# Fitting a nanobody to the protease inhibitor Inh

How does a binder hold a surface that mixes large aromatic rings with charged side chains? Rings offer room for nonpolar packing, while charges need water or a suitable partner. The protease inhibitor Inh from Geothermobacter hydrogeniphilus poses this problem across a patch of strands and loops.

Target sequence: MRRPNHERGVARLLILLLLCATTVRAEEIPLGLTDLPRLAGQWQGDLTSCDQQDCVRWETGLRLNLEPGPPPTGRWHSESYRADWQSEMRFSGGKLLLRYRDLEIPFTLHRADDGHLRLEGSYRGHWLWFPRVNHIRLDKLPAGKNAP

Starting nanobody (VHH): QVQLVESGGGSVQAGGSLRLSCAASGRTSDFFATAWFRQAPGKERENVAVINRVGDRTYYAESVKGRFTISRDNAKNTVYLQMNSLKPEDTAVYYCAAMRSPLGDPSDPRTYDYWGQGTQVTVSS

Modelled complex:
């Protein structure tokens, strides 16, 4: 039986829009401080920035290492920019909050169809004069494995 | 422990050129971007130019495109701003700044972690 939700070679724009809409199908899992052991470890993903009409993937090699602490800390790495920074971790409203300077990004946890865990976060930003919404999507890596 | 030190400011007549330098010391391998900002009397601090750590991507404010060039010398941990065809409107204190995270807007001064003390540029007509 064919799988009709993944048409071969169909319009590139439709596939991108469907991926943005359909990748959030996974069940959201509420988060609290007791979830640190499940969250700890390596995560890998991307940063996409959107205005009213268009989305652009600004970073495809974004990594996050969540360390349980004390204090709980997120260590970030960008492959594209070879940059490292750190976020403070806290939990509120069923979400993981990662704070760097004045920027605090709320993340929700999801389980994908194949069972792997995914963190998704969004925040309001700007590029020069124009407001944008930035989306971060991170997939948990198996223990002891680094991103290729 | 990271320090940024600007140099090269001064006075010049309109149409002239200046080259600013921003020397970084300490742990500089973590920077996502280095930028020049400027602030004229009575105005808000504004982004002038940005260069990423590798040096292969640059951004310029519209008011300086074609006149200013940002560059870097990784061996010296130094970022430069070459300012040509200077105008009296370019008179300001120029600041070097560095940011660690790509998550912020590089044109927004609030996203920068480290700042120099500033160097005065004065362009007389």
């Amino acid at each position: 039986m064919r799988r009709p939700n993944h048409e071969r070679g169909v319009a590139r724009l439709l596939i991108l829009l469907l991926l943005c809409a359909t990748t959030v199908r996974a069940e959201e899992i509420p988060l609290g401080l007791t979830d640190l052991p499940r969250l700890a470890g390596q995560w890998q993903g991307d940063l996409t920035s959107c205005d009213q009409q268009d989305c652009v993937r600004w970073e495809t090699g974004l990594r996050l290492n969540l360390e349980p602490g004390p204090p709980p800390t997120g260590r970030w790495h960008s492959e594209s920019y070879r940059a490292d920074w750190q976020s403070e971790m806290r939990f509120s409203g069923g979400k993981l909050l990662l704070r760097y300077r004045d920027l605090e990004i709320p993340f929700t946890l999801h389980r994908a169809d194949d069972g792997h865990l995914r963190l998704e976060g969004s925040y309001r930003g700007h590029w020069l004069w124009f407001p944008r919404v930035n989306h971060i999507r991170l997939d948990k890596l198996p223990a002891g494995k680094n991103a290729p | 422990q990271v320090q940024l030190v600007e140099s090269g400011g001064g006075s010049v007549q309109a149409g002239g050129s200046l080259r600013l330098s921003c020397a970084a010391s300490g742990r500089t391998s973590d920077f996502f971007a280095t930028a020049w900002f400027r602030q004229a009397p009575g105005k808000e601090r504004e982004n002038v130019a940005v260069i990423n750590r590798v040096g292969d991507r640059t951004y310029y404010a519209e008011s300086v495109k074609g006149r200013f060039t940002i560059s870097r010398d990784n061996a010296k941990n130094t970022v430069y701003l070459q300012m040509n065809s200077l105008k009296p409107e370019d008179t300001a204190v120029y600041y070097c700044a560095a940011m660690r995270s790509p998550l912020g807007d590089p044109s927004d001064p609030r996203t920068y972690d480290y700042w120099g003390q500033g160097t005065q540029v004065t362009v007389s007509s």

Every structure and outcome here is computed, not measured. Numbering runs sequentially along each chain, without an antibody scheme. Each edit changes the nanobody and is made on the running best, initially the starting design, which has no reliable modelled pose.

## The CDR3 loop

What does L103M, a more flexible side chain in CDR3, do?

Prediction: It scores below the starting design. Neither version settles on the target, so contacts cannot explain the drop.

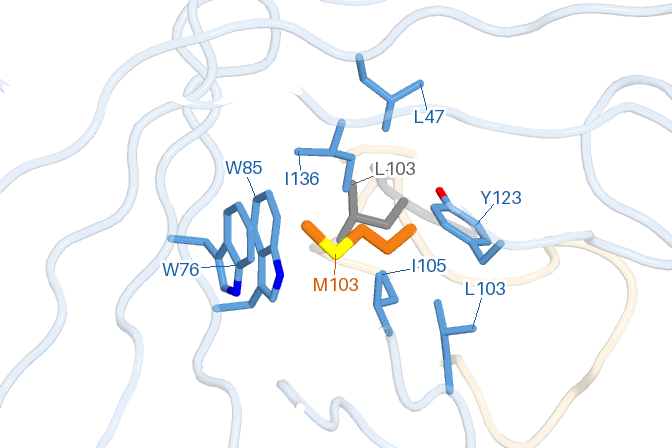
L103M, with the old side chain gray, the new one orange and target residues, including W85 and Y123, blue. Throughout, dashed lines are the polar contacts of just the one model drawn; some don't hold up in repeat predictions, and the text doesn't count them.

And the shorter, branched L103V?

Prediction: This variant also ranks lower, and its placement remains uncertain. Leucine stays.

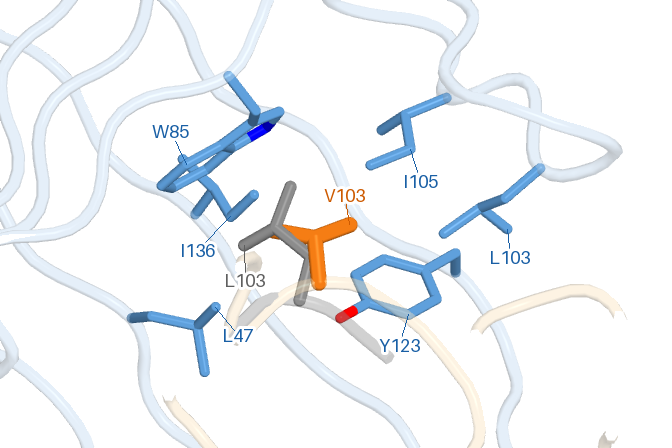
L103V with target L47, W85 and Y123.

How does D113N, which removes a negative charge from CDR3, fare?

Prediction: It is computed to be unfavorable. There is no dependable pose in which to trace the cause.

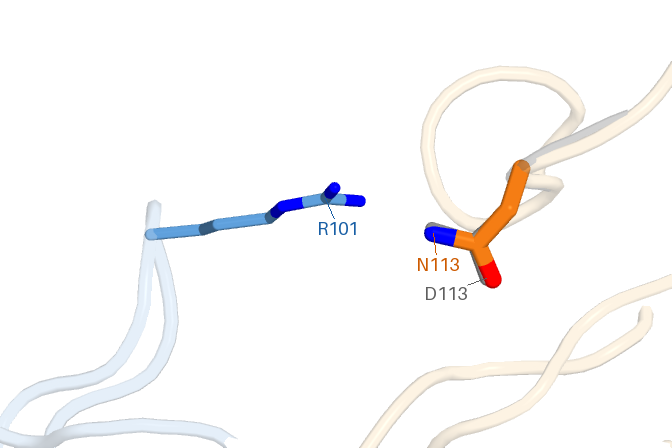
D113N with target R101, the old binder overlaid on the new pose.

What about the nonpolar D113L?

Prediction: It scores below the running best, again without a settled pose. Both replacements remove the charge, which may matter, and aspartate is kept.

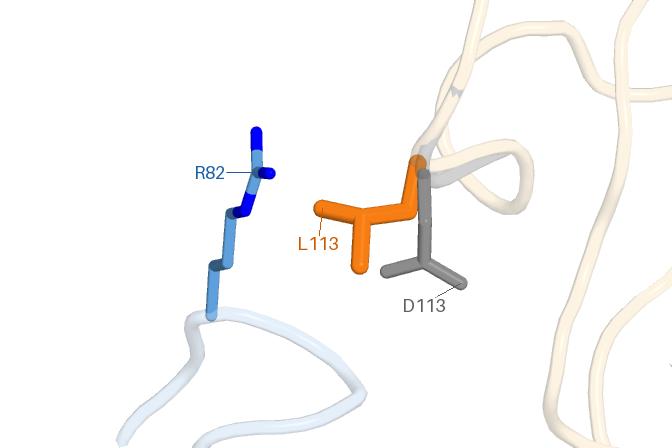
D113L with target R82, the old binder overlaid on the new pose.

## Across the three loops

What happens when R53G removes a long, charged side chain from CDR2?

Prediction: The variant ranks higher and becomes the running best. A credible pose appears, with G53 just grazing target Y81. Arginine's bulk or charge may have hindered this approach.

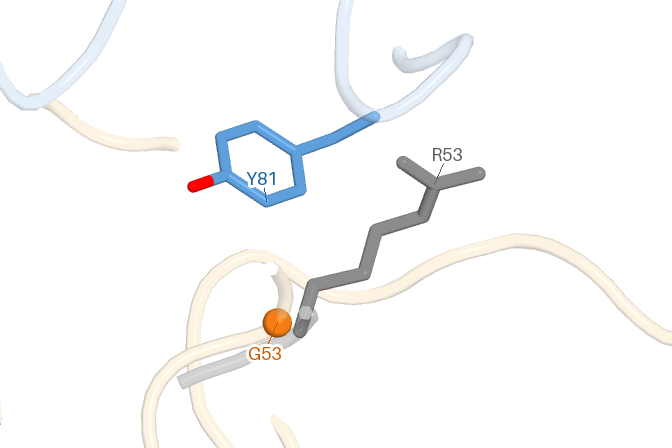
R53G with target Y81, the old binder overlaid on the new pose.

How does an aromatic ring in CDR3, M99Y, compare?

Prediction: It ranks lower. M99 has no lasting target contact, yet with tyrosine the pose becomes unreliable, perhaps because the ring disturbs the loop's shape.

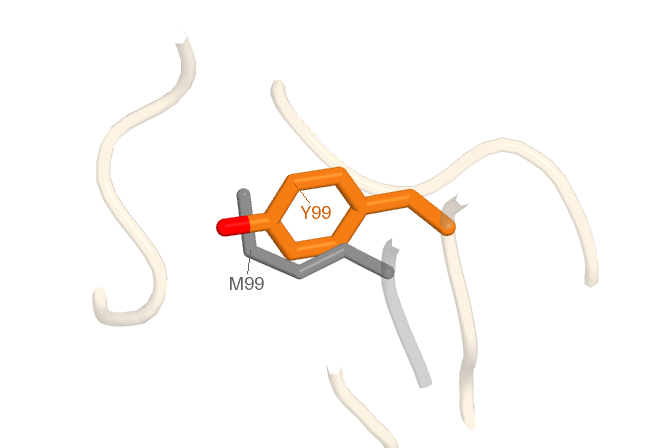
M99Y, with no target residue near enough to draw.

What does adding a methyl group to CDR3 through S101T do?

Prediction: The edit is computed to be unfavorable. Serine rests against target W85 and Y100, whereas the threonine variant has no well-defined pose.

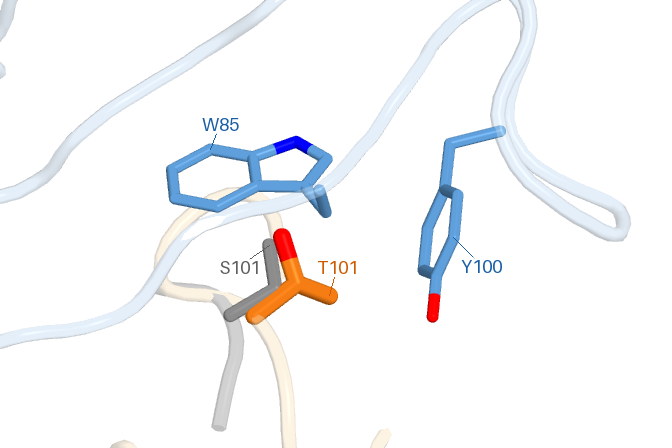
S101T with target W85 and Y100.

What follows from F32I, which replaces a ring in CDR1?

Prediction: It scores about level with the running best, so phenylalanine stays. F32 lies against target W58, Y81 and W127, while isoleucine meets only Y81. The pose also changes, so the tie says little about the ring's worth.

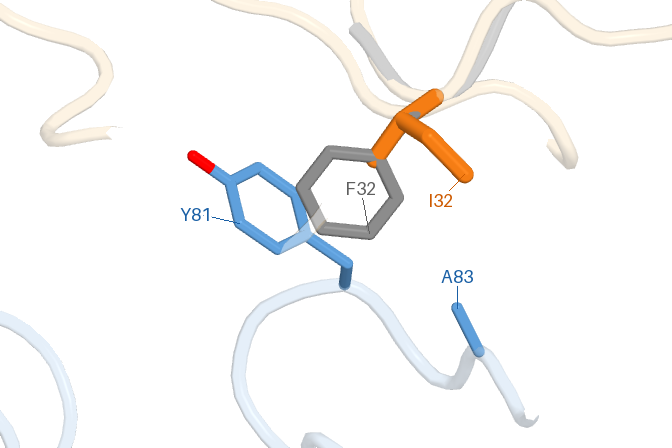
F32I with target Y81 and A83, the old binder overlaid on the new pose.

How does N52I, a polar-to-nonpolar edit in CDR2, perform?

Prediction: It scores above the running best and is carried forward. Asparagine has no persistent contact, but isoleucine nestles against target W58, Y81 and W127, plausibly shielding their rings from water. Binder P102 also reaches target Y81, and binder L103 reaches target L47.

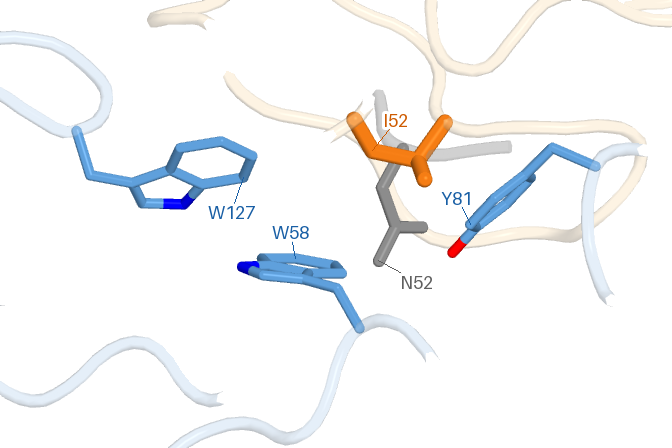
N52I with target W58, Y81 and W127.

## CDR3 and the target's tryptophans

What does S101T do now that I52 is present?

Prediction: It ranks lower here too. Threonine keeps serine's packing on target W85 and Y100, but binder P102 loses target Y81, and binder L103 loses target L47 and W76. The edit seems to shift its neighbors without adding anything itself.

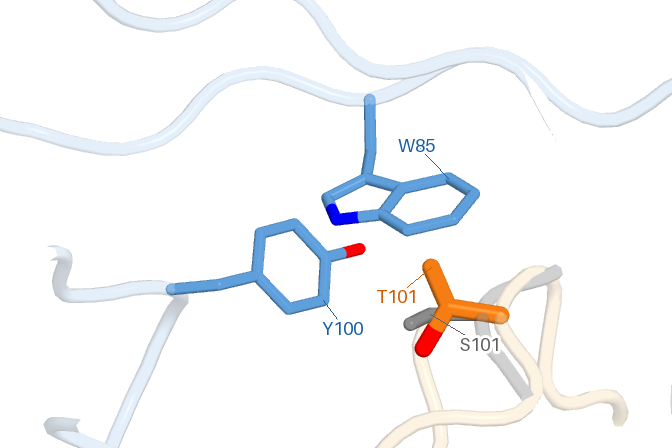
S101T with target W85 and Y100.

What about P106H, farther along CDR3?

Prediction: It is computed to be unfavorable. Histidine keeps proline's contact with target W127 and adds L128, and hydrogen bonds form to target W85, H126 and the L128 backbone. However, binder F32 leaves target W127 and binder S107 leaves target W129. That packing, or proline's rigidity, may be worth more than the new bonds.

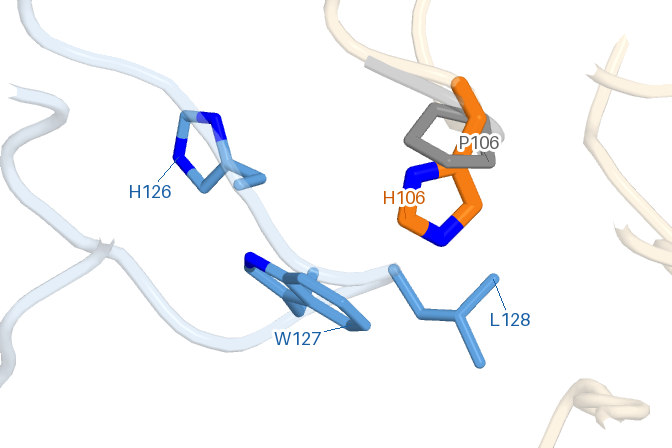
P106H with target H126, W127 and L128.

How does replacing another CDR3 proline, through P109E, turn out?

Prediction: This variant ranks higher and becomes the running best. Neither residue steadily touches the target, but binder S101 gains a hydrogen bond to target W85. The benefit is probably indirect, perhaps through loop shape.

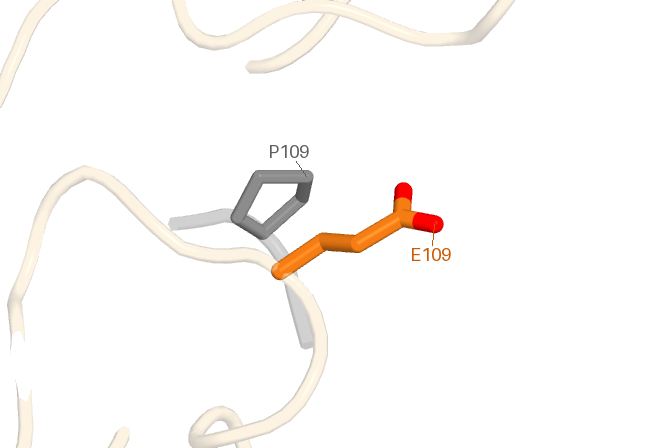
P109E, with no target residue near enough to draw.

## The loops around the target's aromatic patch

What difference does I52L, a swap of isomers in CDR2, make?

Prediction: It scores below the running best. Isoleucine at this stage touches target Y81 and W127, while leucine holds no stable contact, suggesting that the branch position matters. Binder V54 picks up Y81, but binder R57 leaves target W58, and binder R27 loses its salt bridge to target D84.

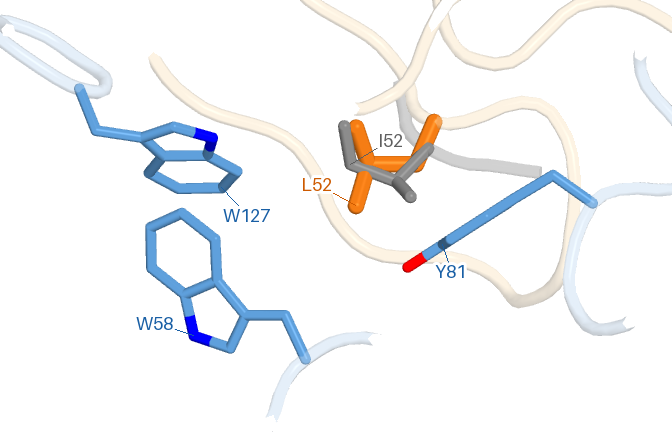
I52L with target W58, Y81 and W127.

What does a charge reversal in CDR1, D30R, bring?

Prediction: The variant ranks about the same and is not kept. Aspartate only brushes target R82, A83 and D84. Arginine hydrogen-bonds to the target S80 backbone and lies against R82, bringing two positive charges together. Elsewhere, binder R57 gains a salt bridge to target D54 while binder R27 loses its bridge to D84, so gains and losses may cancel.

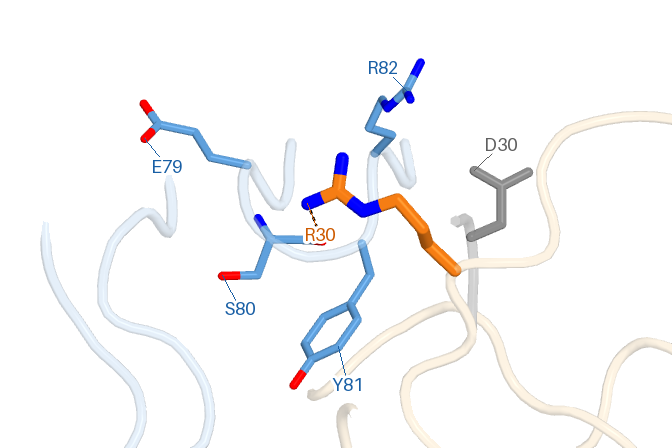
D30R with target S80 and R82, the old binder overlaid on the new pose.

How does a small side chain in CDR2, G53S, compare?

Prediction: It ranks lower. Serine packs against target Y81 where glycine only skims it, and binder V54 joins in, but the bridge from binder R27 to target D84 disappears. Since glycine also outranks arginine, this position may need minimal bulk or a flexible backbone.

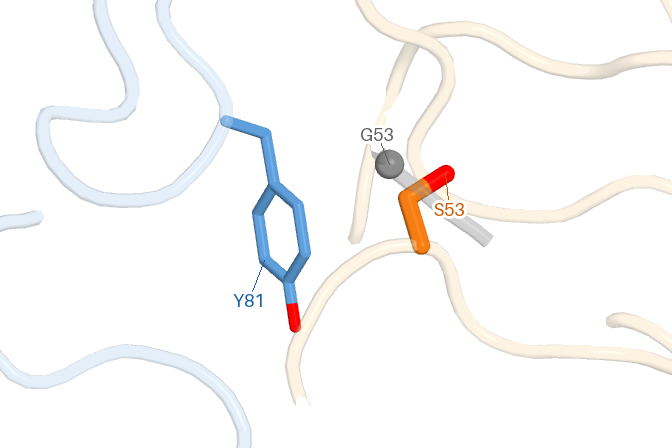
G53S with target Y81.

What happens with S101V, which removes a hydroxyl from CDR3?

Prediction: It scores far above the running best and is kept. Valine gives up serine's hydrogen bond to target W85 but still packs against W85 and Y100. Binder D30 gains a salt bridge to target R82, and binder R27 leaves D84 to lie against R82 despite their like charges. Binder I52 loses target Y81, and binder L103 loses target L47.

Threonine has nearly valine's shape yet ranks lower in both earlier backgrounds. The likely inference is that these rings suit a fully nonpolar neighbor, though the surrounding rearrangement may contribute.

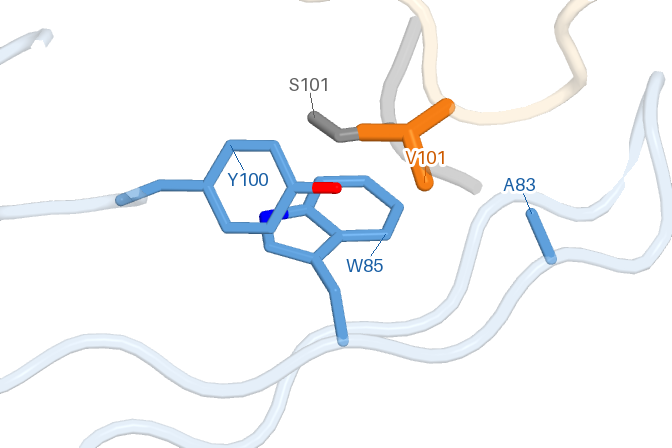
S101V with target A83, W85 and Y100.

## The whole interface

The overall best carries N52I/R53G/S101V/P109E. It ranks far higher than the start and has a confidently modelled interface.

Final sequence: QVQLVESGGGSVQAGGSLRLSCAASGRTSDFFATAWFRQAPGKERENVAVIIGVGDRTYYAESVKGRFTISRDNAKNTVYLQMNSLKPEDTAVYYCAAMRVPLGDPSDERTYDYWGQGTQVTVSS

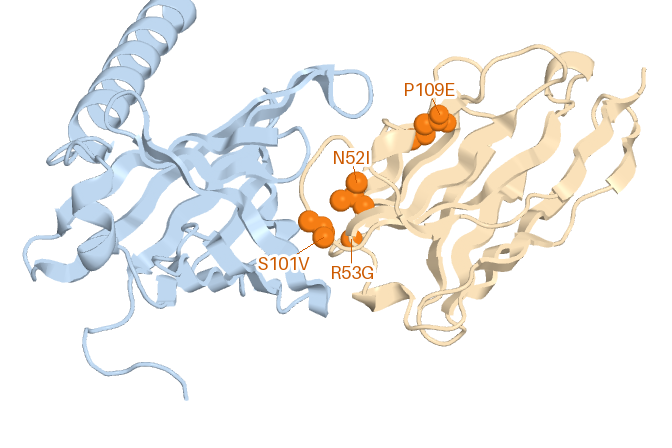
The final complex, with the target pale blue, the binder pale orange and the changed side chains as orange spheres.

What does this target want from a binder? Above all, the predictions favor well-fitted nonpolar side chains against its aromatic rings. Binder V101, P102 and L103 cover target W85 and reach Y81, Y100 and Y123. Binder F32, I52 and V54 cover target W58 and Y81, with glycine preferred at 53. Binder P106 meets target W127 and L128, while Y59 and the framework residues N47 and A61 meet target W129.

Charged partners complete the model: binder D30 pairs with target R82, binder R57 with target D54, and binder D113 with target R101. Their individual value is less certain, since reversing the charge at 30 changes the ranking little. Glutamate is favored over proline at 109, apparently indirectly.

The predictions argue against a hydroxyl at binder position 101, leucine at 52, serine or arginine at 53, tyrosine at 99 and histidine at 106. They also favor keeping L103 and D113, although those were tested only before a reliable pose emerged. Throughout, the fit of the whole interface appears to count for more than any added hydrogen bond.